Substitutions in an antibody Fv against a PadR family regulator

The target is a PadR family transcriptional regulator from the Terrabacteria group: MIDDQLKKGSTHTLILAVLETAPLHGYAIAREIESRSKDALKMNEGSLYPALRSLEREGFIVGTWETQESGPARRVYTLTESGHGELAEKRARWQSFSEAVNGVLGDPFPGGRNNVPQPA

We start from this Fv, its heavy (H:) and light (L:) chains each numbered sequentially: VH: EVQLVESGGGLVQPGGSLRLSCAASGFKFEYATMNWVRQAPGKGLEWVGEIEYKLLGYTTHYAESVKGRFTISRDDSKNSLYLQMNSLKTEDTAVYYCAHLYKFPPRRSGPELNKDPWGQGTTVTVSS VL: DIVMTQTPLSLSVTPGQPASISCKSSQSLLREHGFTALNWVLQKPGQSPQRLIYEVSNRDSGVPDRFSGSGSGTDFTLKISRVEAEDVGVYYCMQNLELATFGQGTKLEIK

Every structure here, and every gain, loss or tie, is a computational estimate rather than a measurement.

1. We begin with H:Y102V and L:F35R. The tyrosine rests against the target's E81, the phenylalanine against its E58 and G59. Given these substitutions, predicted binding rises sharply, and this becomes the running best. H:V102 makes no lasting contact, and H:T33 loses its hydrogen bonds to E81. But L:R35 now hydrogen-bonds to the target's backbone at R57, and H:R107 pairs backbone to backbone with E58. Those bonds at a helix end may outweigh the losses.

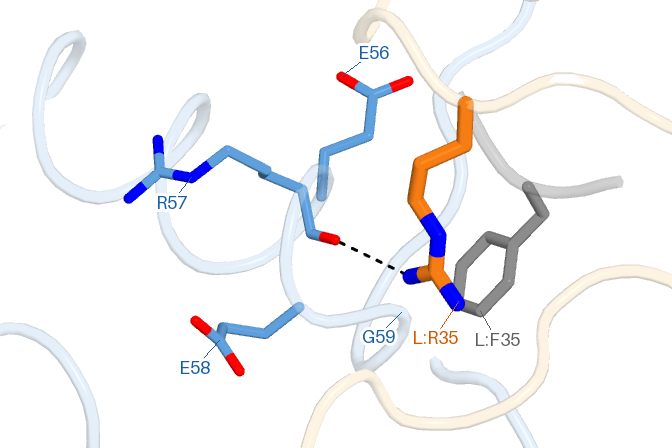
L:F35R beside target R57, E58 and G59, with the old side chain gray, the new one orange and the target blue. Dashes in these pictures mark polar contacts in a single prediction; the text counts only contacts that most of the models share.

2. Next come H:L56Q and L:H33L. The leucine lies against target T78, the histidine against E56 and R57. Here is the prediction: binding is down, so we keep the running best. The pose shifts, with H:Q56 grazing target V62 and L:L33 meeting H12, E58 and F60. Reversing the polarity at both positions may disfavor the earlier fit.

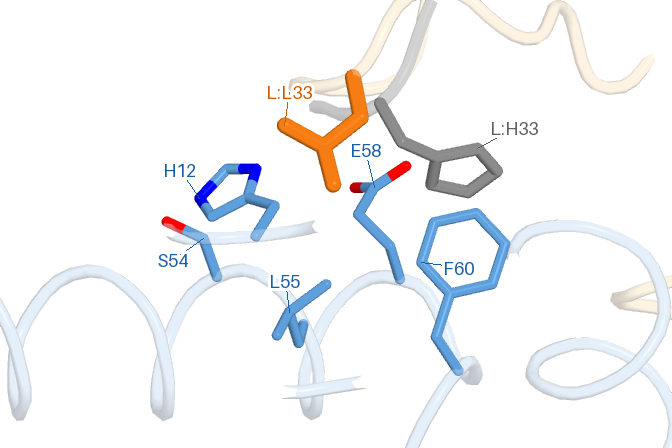
L:H33L near target H12, E58 and F60, with the old binder laid onto the new pose.

3. Now take H:Y53F and H:R108M. The tyrosine hydrogen-bonds to the backbone of target L79, while the arginine forms salt bridges with E58 and E86 and touches F60. Computationally, this binder compares very unfavorably with the running best. No reliable pose emerges. Phenylalanine lacks the hydroxyl and methionine the charge, so either loss could be responsible.

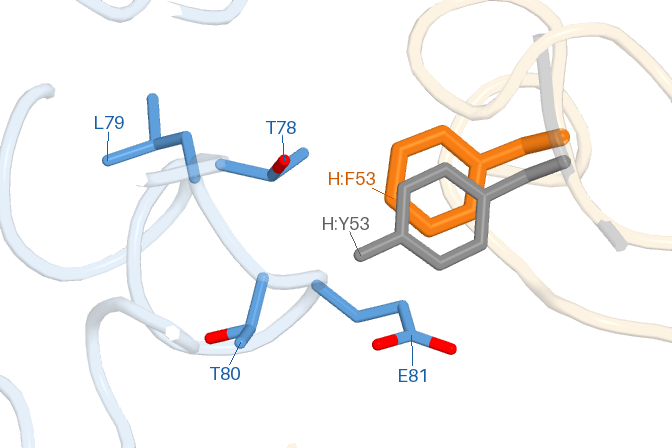
H:Y53F beside target T78, L79, T80 and E81.

4. This step pairs H:Y53W with H:L56F, replacing the tyrosine bonded to target L79 and the leucine against T78. The pair is predicted to hinder binding severely. H:W53 leans on target T80 without the backbone bond, H:F56 covers V62 and T78, and H:R108 loses its bridge to E58. Extra aromatic surface seems a poor exchange for those polar contacts.

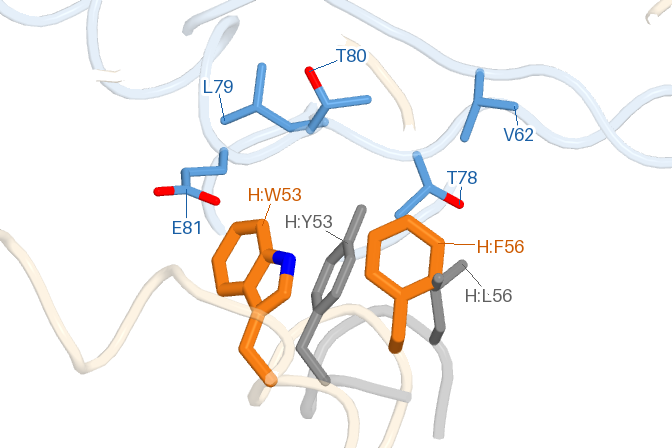
H:Y53W and H:L56F near target V62, T78, L79 and T80.

5. Consider H:H100K with H:R108W. The histidine only brushes target E81, and the arginine bridges to E58 and E86. Predicted binding stays about level, and the running best stands. H:K100 forms a salt bridge with E81, and H:W108 hydrogen-bonds to E58. Perhaps gains offset losses, or perhaps the arginine's bridges contribute little.

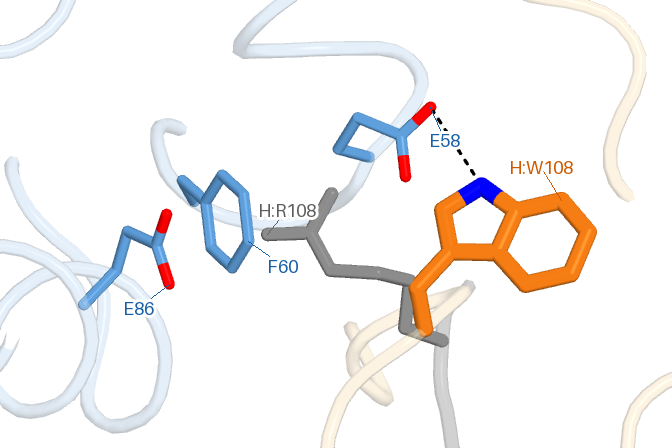
H:R108W among target E58, F60 and E86.

6. We turn to H:K28T and L:E32S. The lysine hardly reaches target E81, whereas the glutamate hydrogen-bonds to W65 and forms a salt bridge with R75. The computed call: binding is far down. The variant cannot be placed with confidence. Suspicion falls on L:E32S, since a short, neutral serine cannot supply that charge pair.

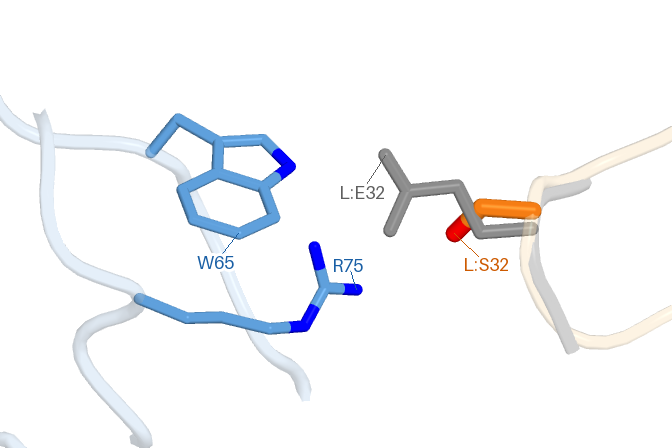
L:E32S beside target W65 and R75, with the variant laid onto the earlier pose.

7. Here two neighbors change, H:L55D and H:L56D. These leucines touch target T21 and T78, respectively. In the calculation, this binder fares far worse than the running best. There is no dependable structure to inspect, but the likely cost is pulling two carboxylates out of water onto a patch with no positive charge to meet them.

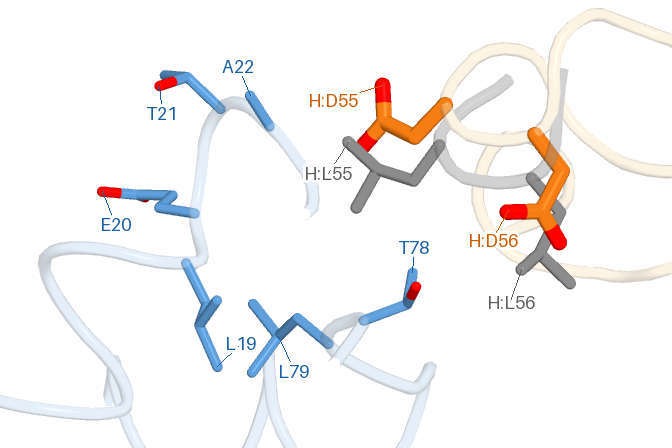
H:L55D and H:L56D near target E20, T21, A22 and T78, with the variant laid onto the earlier pose.

8. Now H:Y53F comes with L:R35Y. Both old side chains hydrogen-bond to the target's backbone, the tyrosine at L79 and the arginine at R57. These substitutions greatly hinder modelled binding. The pose is unresolved. Three variants that replace H:Y53 have now fallen steeply, which suggests its hydroxyl matters, although each carries a second substitution.

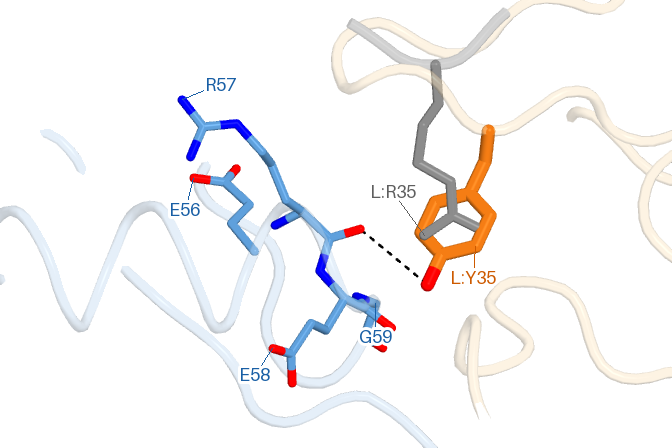
L:R35Y beside target E56, R57, E58 and G59.

9. Take H:K28T with H:P111R. The lysine skims target E81, and the proline has no regular partner. Predicted binding rises, and both substitutions enter the running best. H:T28 settles against target H84, H:R111 just reaches E89, and H:Y31 trades its hydrogen bond to H84 for one to the backbone of E20. Closer packing may help, as may positive charge near an acidic helix. This also strengthens the case against L:E32S in step 6.

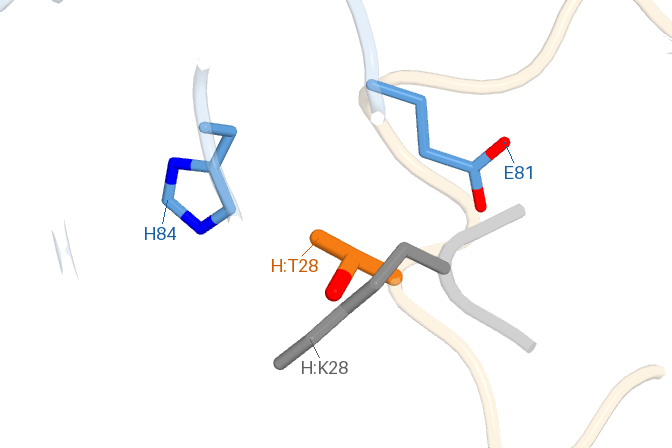
H:K28T near target E81 and H84.

10. Next are H:F104Y and H:R111H. The phenylalanine sits on target V62 and T80, its backbone bonded to S82, and the arginine lightly touches E89. Here is the prediction: binding is down sharply. Yet H:Y104 keeps those contacts, and H:H111 meets target F60 and hydrogen-bonds to E86. Some packing is lost at H:Y31 and H:L55, but the contacts do not readily explain so large a drop.

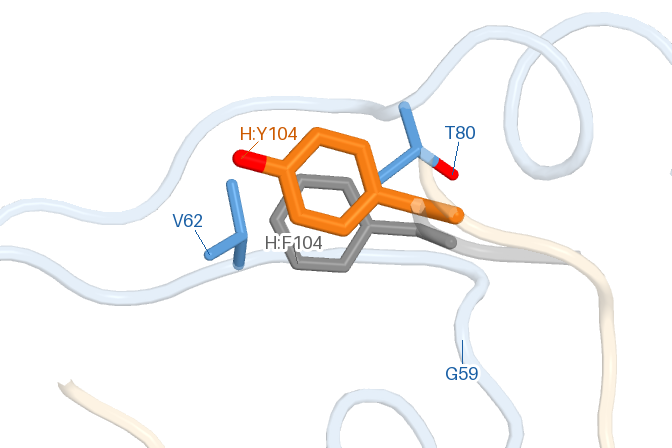
H:F104Y beside target G59, V62 and T80.

11. This step combines H:L55I and H:P106A. The leucine nestles among target T21, A22 and T78, and the proline lies against S82. Computationally, the variant compares unfavorably with the running best. H:I55 loses A22, while H:A106 touches target F60 and bonds through its backbone to S82. Altered branching may fit less well, or the loop may miss proline's rigidity.

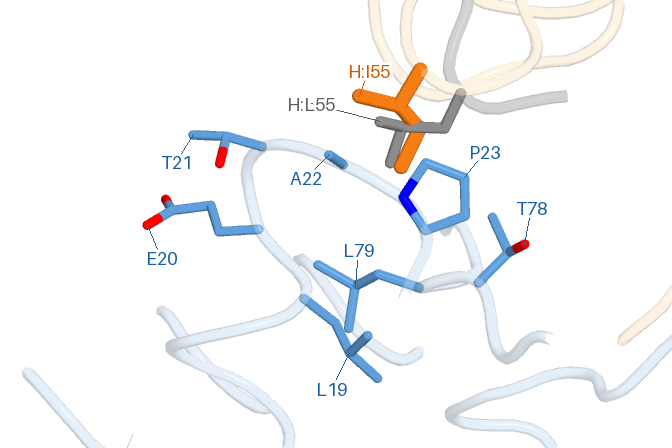
H:L55I near target T21, A22 and T78.

12. We move to H:F104W and H:R107S. The phenylalanine covers target V62 and T80, and the arginine lies against E58, backbone bonded to backbone. The pair is predicted to help binding and joins the running best. H:W104 covers the same residues without the S82 bond, H:S107 keeps both E58 contacts, and H:R111 gains a salt bridge to target E86. Plausibly the larger ring fills the patch better, while a backbone bond needs no long side chain.

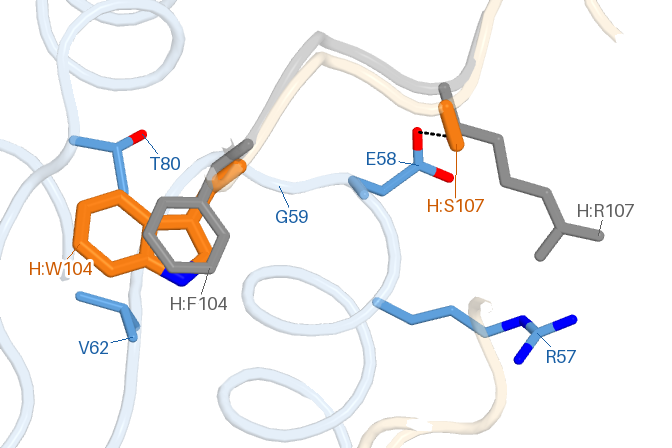
H:F104W and H:R107S near target E58, V62 and T80.

13. Consider H:H100Y and H:S107H. The old histidine touches and hydrogen-bonds to target E81, and the serine holds the backbone bond to E58. Given these substitutions, predicted binding drops steeply. Both new residues keep those contacts, though H:R111 loses its bridge to target E86. Added bulk may nudge the loop, but the contacts offer only a partial explanation.

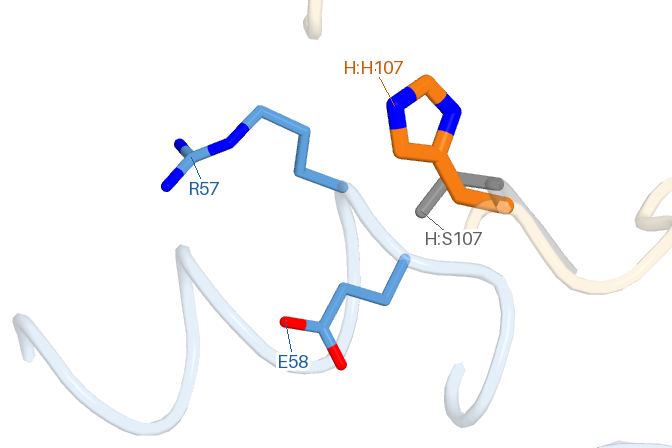
H:S107H beside target R57 and E58.

14. Now H:S107H comes with H:P105W. The serine adjoins target E58, and the proline grazes E58 and G59. The computed call: binding is far down. No trustworthy pose results. Two large rings may crowd a loop that runs close to the target, and removing the proline may change its shape.

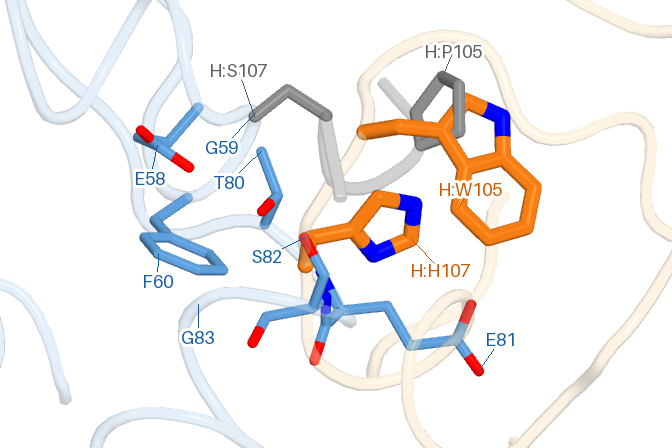
H:S107H and H:P105W near target E58, G59, F60 and S82, with the variant laid onto the earlier pose.

15. Take H:P106T with H:R111N. The proline rests on target S82, and the arginine bridges E86 and E89, close to the like-charged R93. Computationally, this binder falls far short of the running best. H:T106 shifts to target F60, H:N111 touches G85, and H:H100 loses its hydrogen bond to E81. Although H:R108 picks up E86, that apparently cannot make up for the lost charge or stiffness.

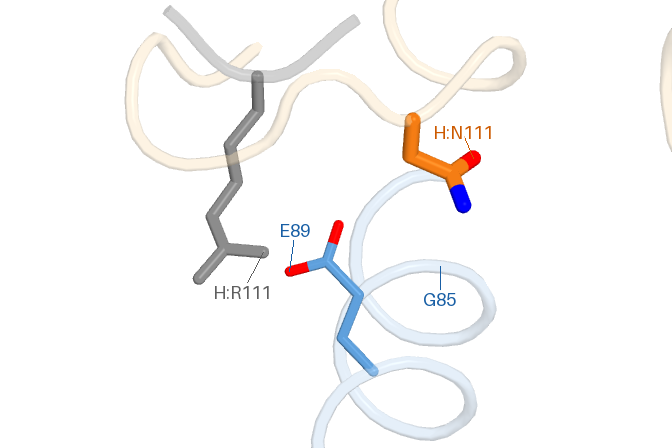
H:R111N near target G85 and E89, with the old binder laid onto the new pose.

The best design overall comes from step 12 and carries H:K28T, H:Y102V, H:F104W, H:R107S, H:P111R and L:F35R: VH: EVQLVESGGGLVQPGGSLRLSCAASGFTFEYATMNWVRQAPGKGLEWVGEIEYKLLGYTTHYAESVKGRFTISRDDSKNSLYLQMNSLKTEDTAVYYCAHLVKWPPSRSGRELNKDPWGQGTTVTVSS VL: DIVMTQTPLSLSVTPGQPASISCKSSQSLLREHGRTALNWVLQKPGQSPQRLIYEVSNRDSGVPDRFSGSGSGTDFTLKISRVEAEDVGVYYCMQNLELATFGQGTKLEIK

Its predicted binding is far better than that of the starting design, and its interface is modelled with moderate confidence.

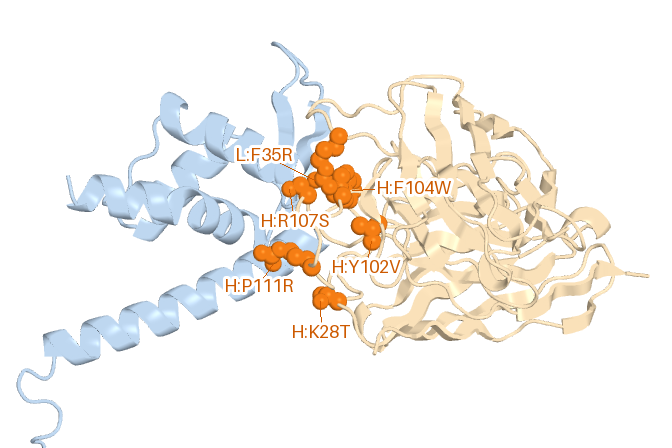
The whole final complex, target pale blue and binder pale orange, with side chains that differ from the start as orange spheres.

So what does this target want? Substitutions always come in pairs here, so preferences at single positions are inferences. The predictions favor hydrogen bonds to the target's backbone: tyrosine at H:53 for L79, arginine at L:35 for R57 and E58, and the main chain of H:107, where serine suffices, for E58. They favor complementary charge, with glutamate at L:32 facing target R75 and arginine at H:111 facing E86 and E89.

For packing, they favor tryptophan at H:104 over target V62 and T80, and leucines at H:55 and H:56 along T21, A22 and T78. Around the target's E81 and H84 they retain H:T28, H:Y31 and H:H100, and beside its E56 and R57, L:H33.

They disfavor acids in place of the two leucines, loss of the H:Y53 hydroxyl, and loss of charge at L:32 or H:111. Variants that put histidine at H:107, put tyrosine at H:100 or H:104, or replace the prolines at H:105 or H:106 are also predicted to bind less well, sometimes with their local contacts intact.